The target is a serine hydrolase domain-containing protein from Pleosporomycetidae.

Target sequence: MRFLCLHGMGTGSKARIMMYGIAAIRHELGDDHTYEFVQGTQEWPMAPVSNANVPHYAYYDYSVGAFIDALDALEKYIKVEGPFDGVLGFSQGAGLAVMYLVRHAHLYPTAPLPFKCAIVISSIGVYDPFIWFSTGHSVELDHMPPGVRKIGIPVALIWGEKDGAESKREGEAMRNLFEDEGVWTFVHGGGHDVPGPNIKDSVKGSVRAIRRAVTQARLSSS

Starting minibinder sequence: SIIRDALEDLEDDEEDQAFLKAFQNAYEASMREKGYEDNPRWREILELLKRFVASGGKDEDDAKRLVKKLERFLDNDDDDDDDDD

All structures here are computer models of the target with its binder, and the binding outcomes are predicted from them, not measured.

## Round 1: E11H

The first substitution is E11H, at a binder loop residue that rests against the target's R208. Predicted binding is essentially unchanged, and the starting design is kept. H11 lies against the same arginine, while the binder's D9 gains a salt bridge to it. The negative charge at position 11 appears dispensable.

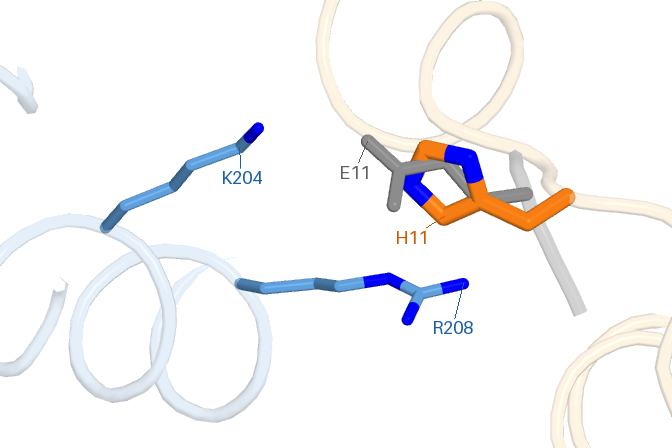
E11H near the target's K204 and R208, with the old side chain in gray, the new one in orange and target residues in blue. Dashes in these pictures mark polar contacts in a single prediction; a bond that most other predictions lack is treated as absent in the text.

## Round 2: E11K

E11K reverses the charge of the same glutamate beside the target's R208. The modelled interaction is about as strong as before, so E11 stays. K11 still touches R208, despite bringing two positive charges close together. A flexible loop may give the side chain enough freedom to soften the repulsion.

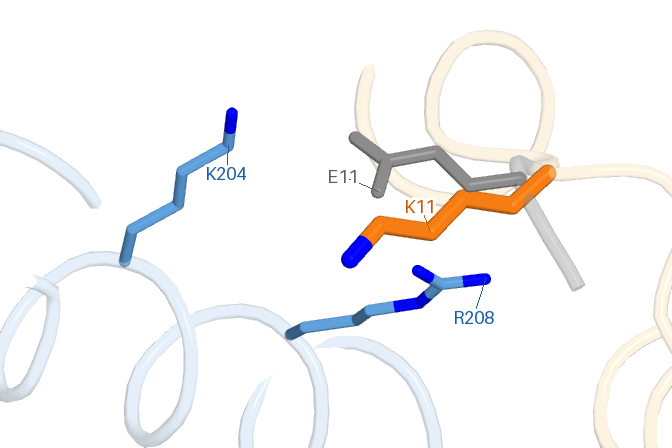
E11K beside the target's K204 and R208.

## Round 3: I2L and D16L

I2L changes a residue in the binder's first helix that packs against the target's R211 and V214. D16L, in the second helix, replaces an aspartate that forms salt bridges with the target's R208 and R212.

Predicted binding is sharply reduced, and both substitutions are dropped. The model no longer places the binder reliably, so there are no new contacts to read. Leucine may fit poorly at position 2, or it may be unwelcome at 16, where it cannot hydrogen bond to the arginines. This round cannot separate the two.

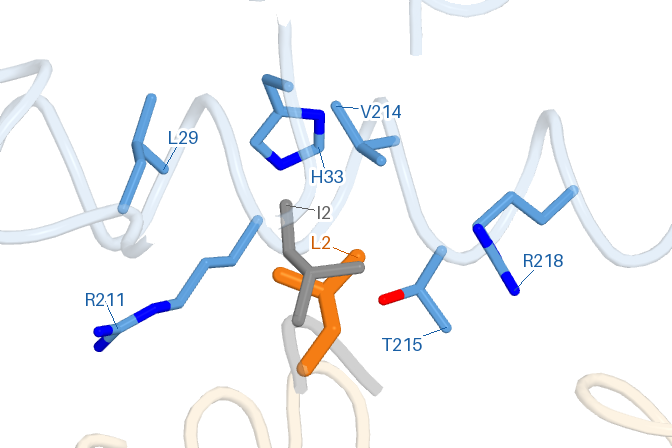
I2L among the target's L29, H33, R211, V214, T215 and R218.

## Round 4: F19V

F19V shrinks an aromatic residue in the binder's second helix that lies against the target's W184 and R212. This is expected to reduce affinity greatly, and F19 is retained. The variant has no dependable bound arrangement. A broad ring suits the flat surfaces of tryptophan and arginine, and valine probably cannot replace that packing.

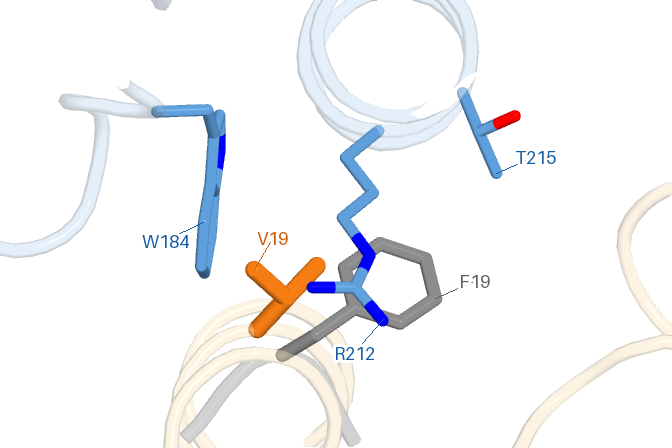
F19V, with the variant laid onto the earlier design's pose, near the target's W184, R212 and T215.

## Round 5: D5E

D5 in the binder's first helix touches the target's R211 and forms a salt bridge with it. D5E lengthens this side chain by one carbon. Predicted binding holds steady, leaving the starting design in place. E5 makes the same contacts, probably because the long, flexible arginine can meet either acid.

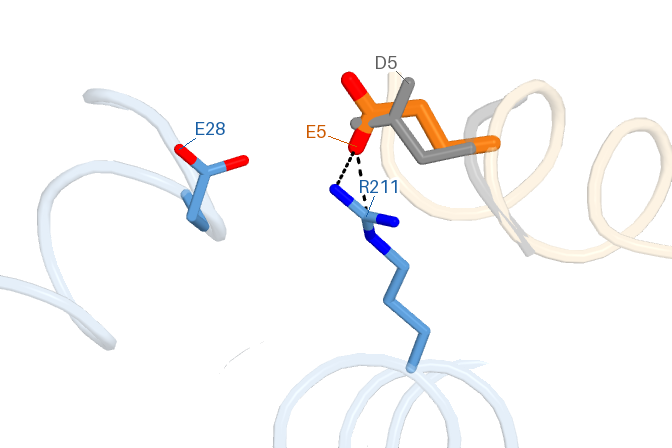
D5E with the target's E28 and R211.

## Round 6: A18K

A18K puts a long, positive side chain in the binder's second helix, where alanine only grazes the target's W184. The modelled interaction gets stronger, making this the best design so far.

K18 hydrogen bonds to the backbone of the target's D180 and V183 and packs against E181 and W184. The binder's F19 also gains contact with the target's T215. Lysine seems well matched to this spot: its carbon chain can lie along the tryptophan, while its charged tip reaches backbone oxygens in an acidic patch.

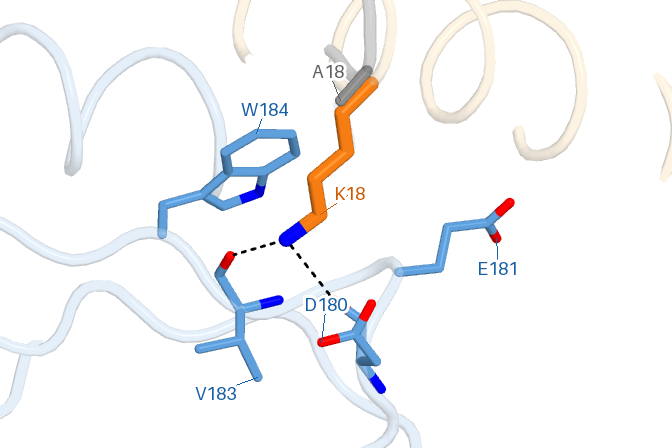
A18K beside the target's D180, E181, V183 and W184.

## Round 7: A6M

A6M enlarges a residue in the binder's first helix that sits against the target's R211. Predicted binding is reduced relative to the A18K design, so alanine stays.

M6 touches the target's R211, R212 and T215, and the binder's L74 picks up L219, but D9 loses its packing against the target's R208. Methionine may crowd a place where the helices approach closely. Touching more of the target does not guarantee a better fit.

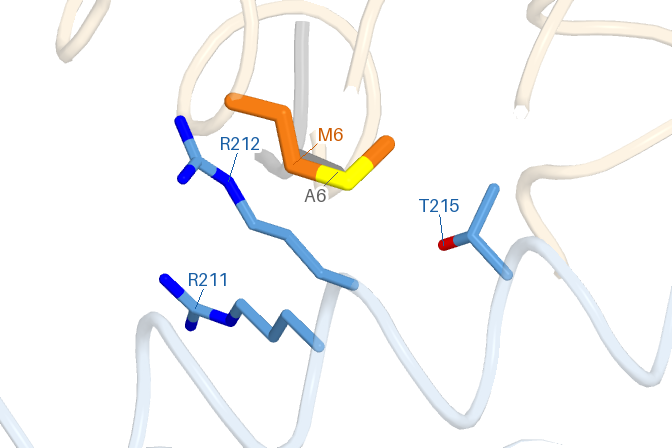
A6M against the target's R211, R212 and T215.

## Round 8: A26Q

The binder's A26, further along the second helix, packs against the target's L219. With A26Q, the modelled interaction gets weaker, and the substitution is discarded. Q26 touches the same leucine, so the contacts alone do not explain the loss. One possibility is that this spot accommodates a methyl group more easily than a larger side chain.

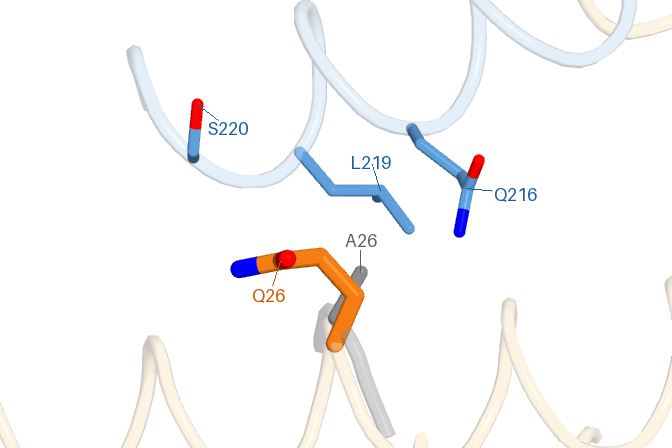
A26Q near the target's Q216, L219 and S220.

## Round 9: A26E and K34R

A26E places an acid at that same contact with the target's L219. It comes with K34R, at a binder lysine that touches the target's terminal S222. Together they are expected to reduce affinity substantially, and neither is kept.

E26 still meets L219, and R34 shifts to the target's S221. The binder's A6 gains contact with T215, but K18 and A22 lose their packing on the target's E181, as D9 does on R208. Added bulk and charge beside a leucine could unsettle the helix, in line with A26Q, although K34R may also contribute.

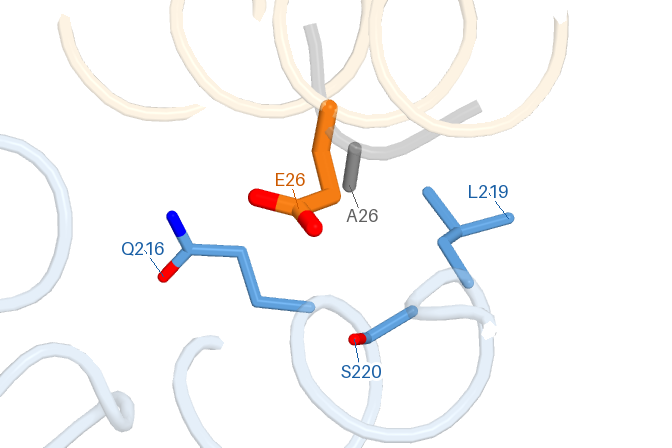
A26E near the target's Q216, L219 and S220.

## Round 10: S30Y

S30Y replaces a serine in the binder's second helix that hydrogen bonds to the backbone of the target's L219. Predicted binding is about the same, and the A18K design remains the best so far.

Y30 trades the hydrogen bond for packing against L219. Elsewhere, the binder's E33 and L74 reach the target's S221 and L219, and D75 forms a salt bridge with R218, while D9 loses a backbone hydrogen bond to R208. These gains and losses may roughly cancel.

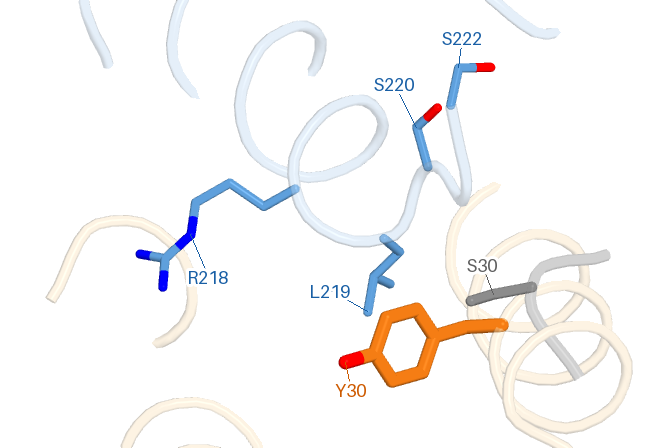
S30Y with the target's R218, L219, S220 and S222.

## Round 11: F23M

F23 in the binder's second helix packs against the target's T215 and L219. F23M swaps its rigid ring for a flexible, still hydrophobic chain. Predicted binding is improved, and F23M joins A18K in the best design so far.

M23 keeps both partners. The binder's A26, W42 and L70 now reach the target's S220, S222 and L219, respectively, although S30 gives up its hydrogen bond. Methionine may mould to this surface more readily, letting nearby residues settle against the end of the target helix.

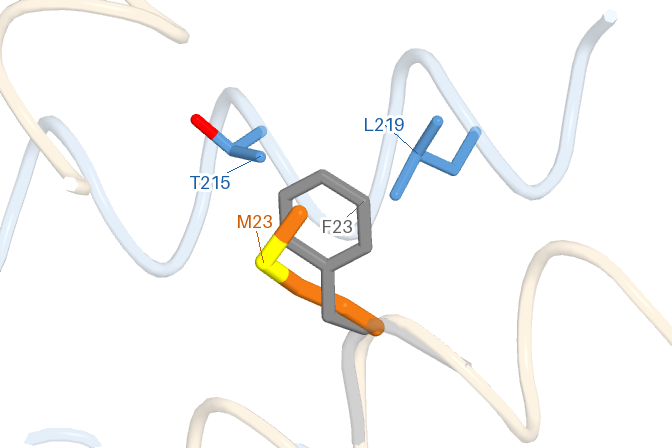
F23M against the target's T215 and L219.

## Round 12: E15D

In this design, the binder's E15 packs on the target's W184 and makes both a salt bridge and a backbone hydrogen bond with R212. E15D shortens it. The modelled interaction is little changed, and E15 stays.

D15 keeps only the backbone hydrogen bond, while the binder's L74 gains contact with the target's R218. The glutamate's side-chain contacts apparently add little.

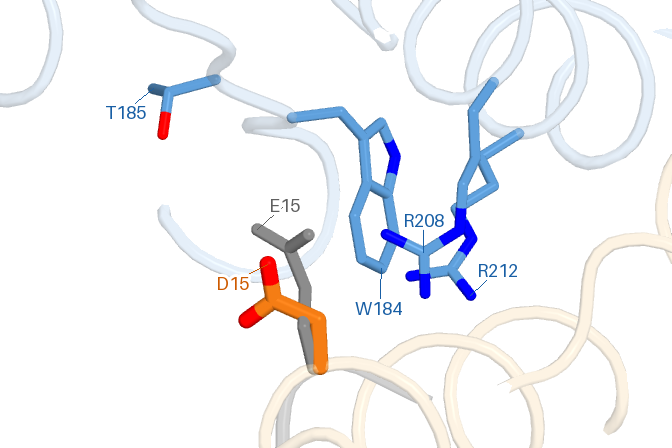
E15D near the target's W184, T185, R208 and R212.

## Round 13: I3L and D16S

I3L alters a residue in the binder's first helix that scarcely reaches the target's T215. D16S replaces the aspartate that forms salt bridges with the target's R208 and R212. The pair is expected to enhance affinity, and both are carried forward with A18K and F23M.

L3 remains marginal to the interface, while S16 hydrogen bonds to R212. The binder's D9, E11 and D13 each lose an interaction with R208, but A22 gains the target's Q216, and L74 packs on R218 and L219. A small polar residue at 16 may let the binder sit more snugly while still satisfying R212, which the leucine of round 3 could not do. Neither substitution is tested alone, so the credit belongs to the pair.

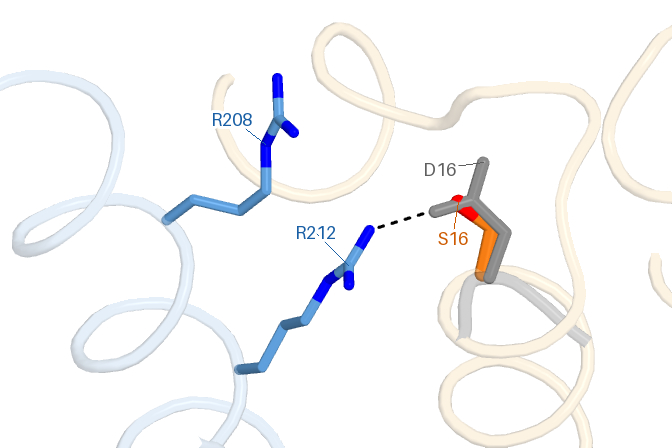
D16S beside the target's R208 and R212.

## Round 14: A22S and A26V

A22S and A26V enlarge two alanines in the binder's second helix. A22 packs on the target's E181, W184 and Q216, and A26 on L219 and S220. The modelled interaction gets weaker, so both alanines are retained.

S22 hydrogen bonds to Q216 and still touches E181, but loses W184. V26 keeps the alanine's partners, while the binder's N25 loses its packing on E181. Either substitution could be responsible, though the result fits the earlier signs that position 26 has little spare room.

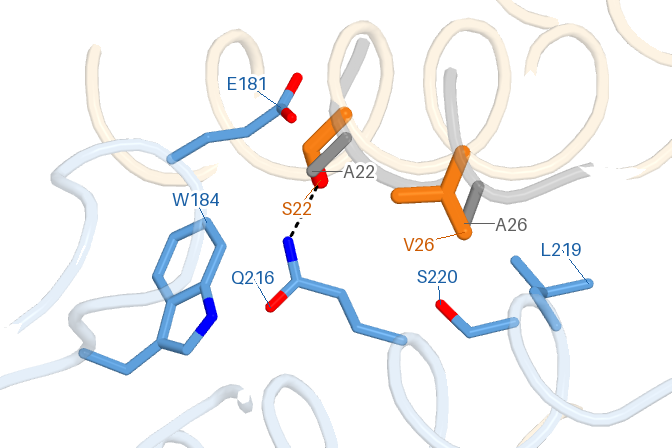
A22S and A26V along the target's E181, W184, Q216, L219 and S220.

## Round 15: L3F

L3F adds a ring where the binder's leucine only brushes the target's T215. Predicted binding is effectively unchanged, and the design from round 13 remains the best so far.

F3 packs against the target's T215, R218 and L219, and the binder's E11, S30 and W42 also gain contacts. However, A22 loses the target's Q216 and L74 loses R218. The ring seems to redistribute packing without improving it overall.

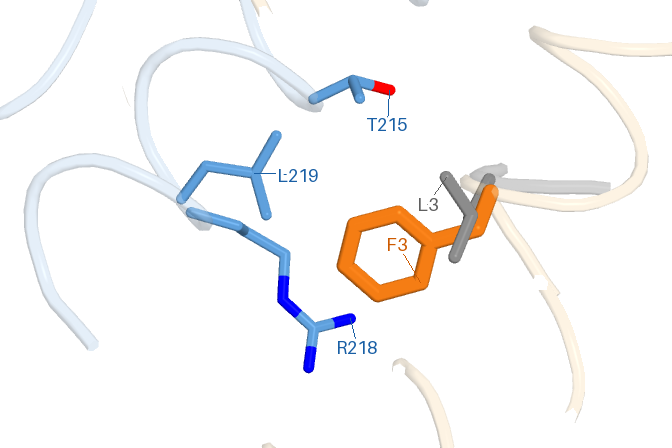
L3F against the target's T215, R218 and L219.

## Round 16: D9E

D9E extends an acid in the binder's first helix that touches the target's R208 and forms a salt bridge with it. No clear change in affinity is expected, so D9 is kept.

E9 packs on both R208 and R211 and moves its salt bridge to R211. The binder's E15 gains a salt bridge with the target's R212, and S30 and L74 reach S222. The neighbouring arginines appear to offer similarly useful partners for an acid here.

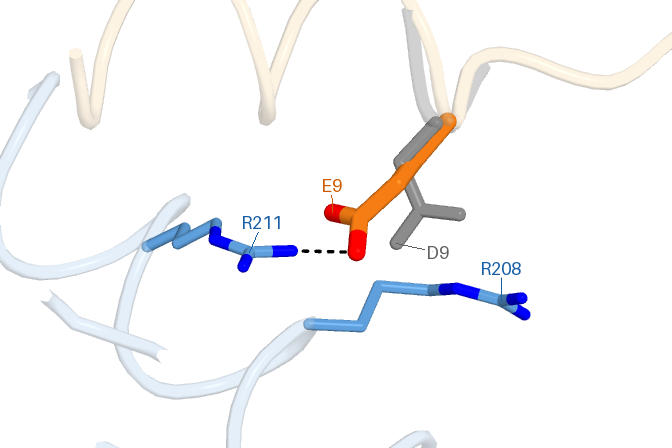
D9E with the target's R208 and R211.

## Round 17: F19L

The binder's F19 now packs against the target's W184, R212 and T215. F19L keeps the position hydrophobic, with more bulk than the earlier valine. The modelled interaction gets much weaker, and the substitution is rejected.

Once again, the model finds no reliable placement for the binder. With both valine and leucine faring so poorly, the site probably needs the size and flat shape of the ring as well as its hydrophobicity.

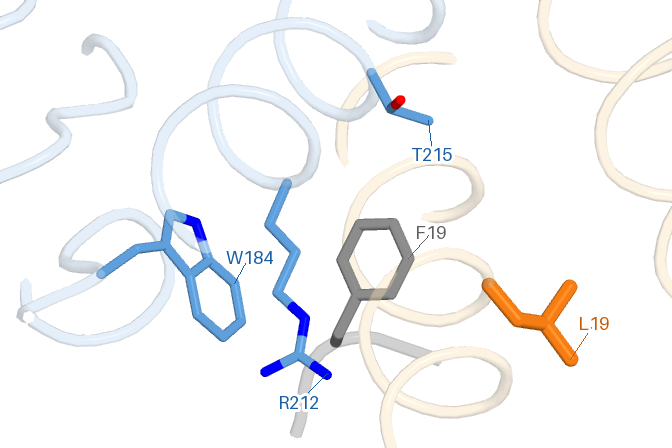
F19L, with the variant laid onto the earlier design's pose, near the target's W184, R212 and T215.

## Round 18: D9E and E15D

D9E again lengthens the binder acid paired with the target's R208. E15D shortens a glutamate that, in this design, only skims the target's W184 and R212. Predicted binding stays about level, and neither is adopted.

E9 again touches R208 and R211 and forms its salt bridge with R211, while D15 remains at the margin. As in their separate rounds, the length of these acids seems to matter little.

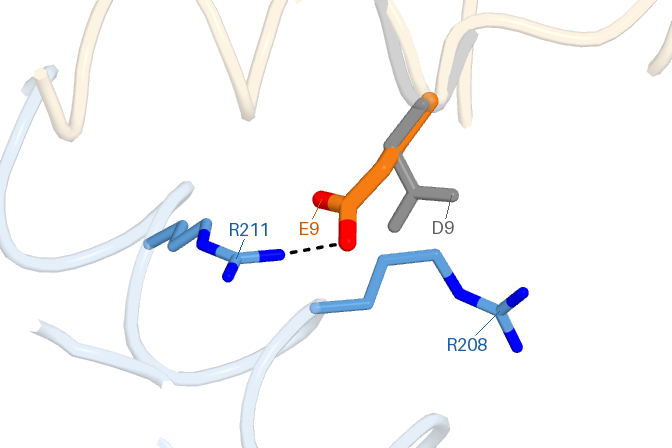
D9E near the target's R208 and R211.

## What this target wants from a binder

The best design overall comes from round 13 and carries I3L, D16S, A18K and F23M. Its predicted binding is greatly improved over the start, and its interface is modelled with confidence.

Final minibinder sequence: SILRDALEDLEDDEESQKFLKAMQNAYEASMREKGYEDNPRWREILELLKRFVASGGKDEDDAKRLVKKLERFLDNDDDDDDDDD

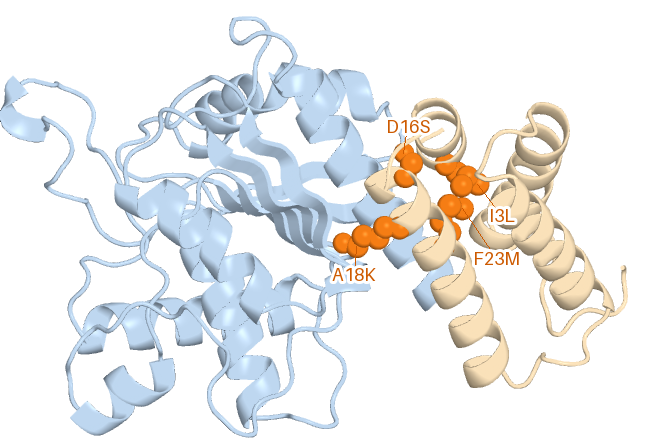
The whole final complex, with the target in pale blue, the binder in pale orange and the side chains that differ from the start as orange spheres.

The predictions favor a binder that lies along the target helix from R208 to S220 and reaches across to the patch around W184. The binder's second helix carries most of this interface. Position 19 favors phenylalanine, against the target's W184, R212 and T215. Position 18 favors lysine, which reaches the backbone of the target's D180 and V183, and position 23 favors flexible methionine against T215 and L219. The binder's N25 adds a hydrogen bond to the target's E181, while L70 and L74 supply further packing on L219.

Small residues are favored where the proteins approach closely: alanine at binder positions 6 and 26, and possibly 22. Serine at 16 and isoleucine at 2 are also reasonable choices, though that evidence comes only from paired substitutions.

Near the target's R208 and R211, either acid serves at binder positions 5 and 9. Positions 3, 11, 15 and 30 also tolerate the alternatives tried. The predictions argue against replacing the ring at 19 with a smaller aliphatic side chain, adding bulk at 6 or 26, or combining leucines at 2 and 16.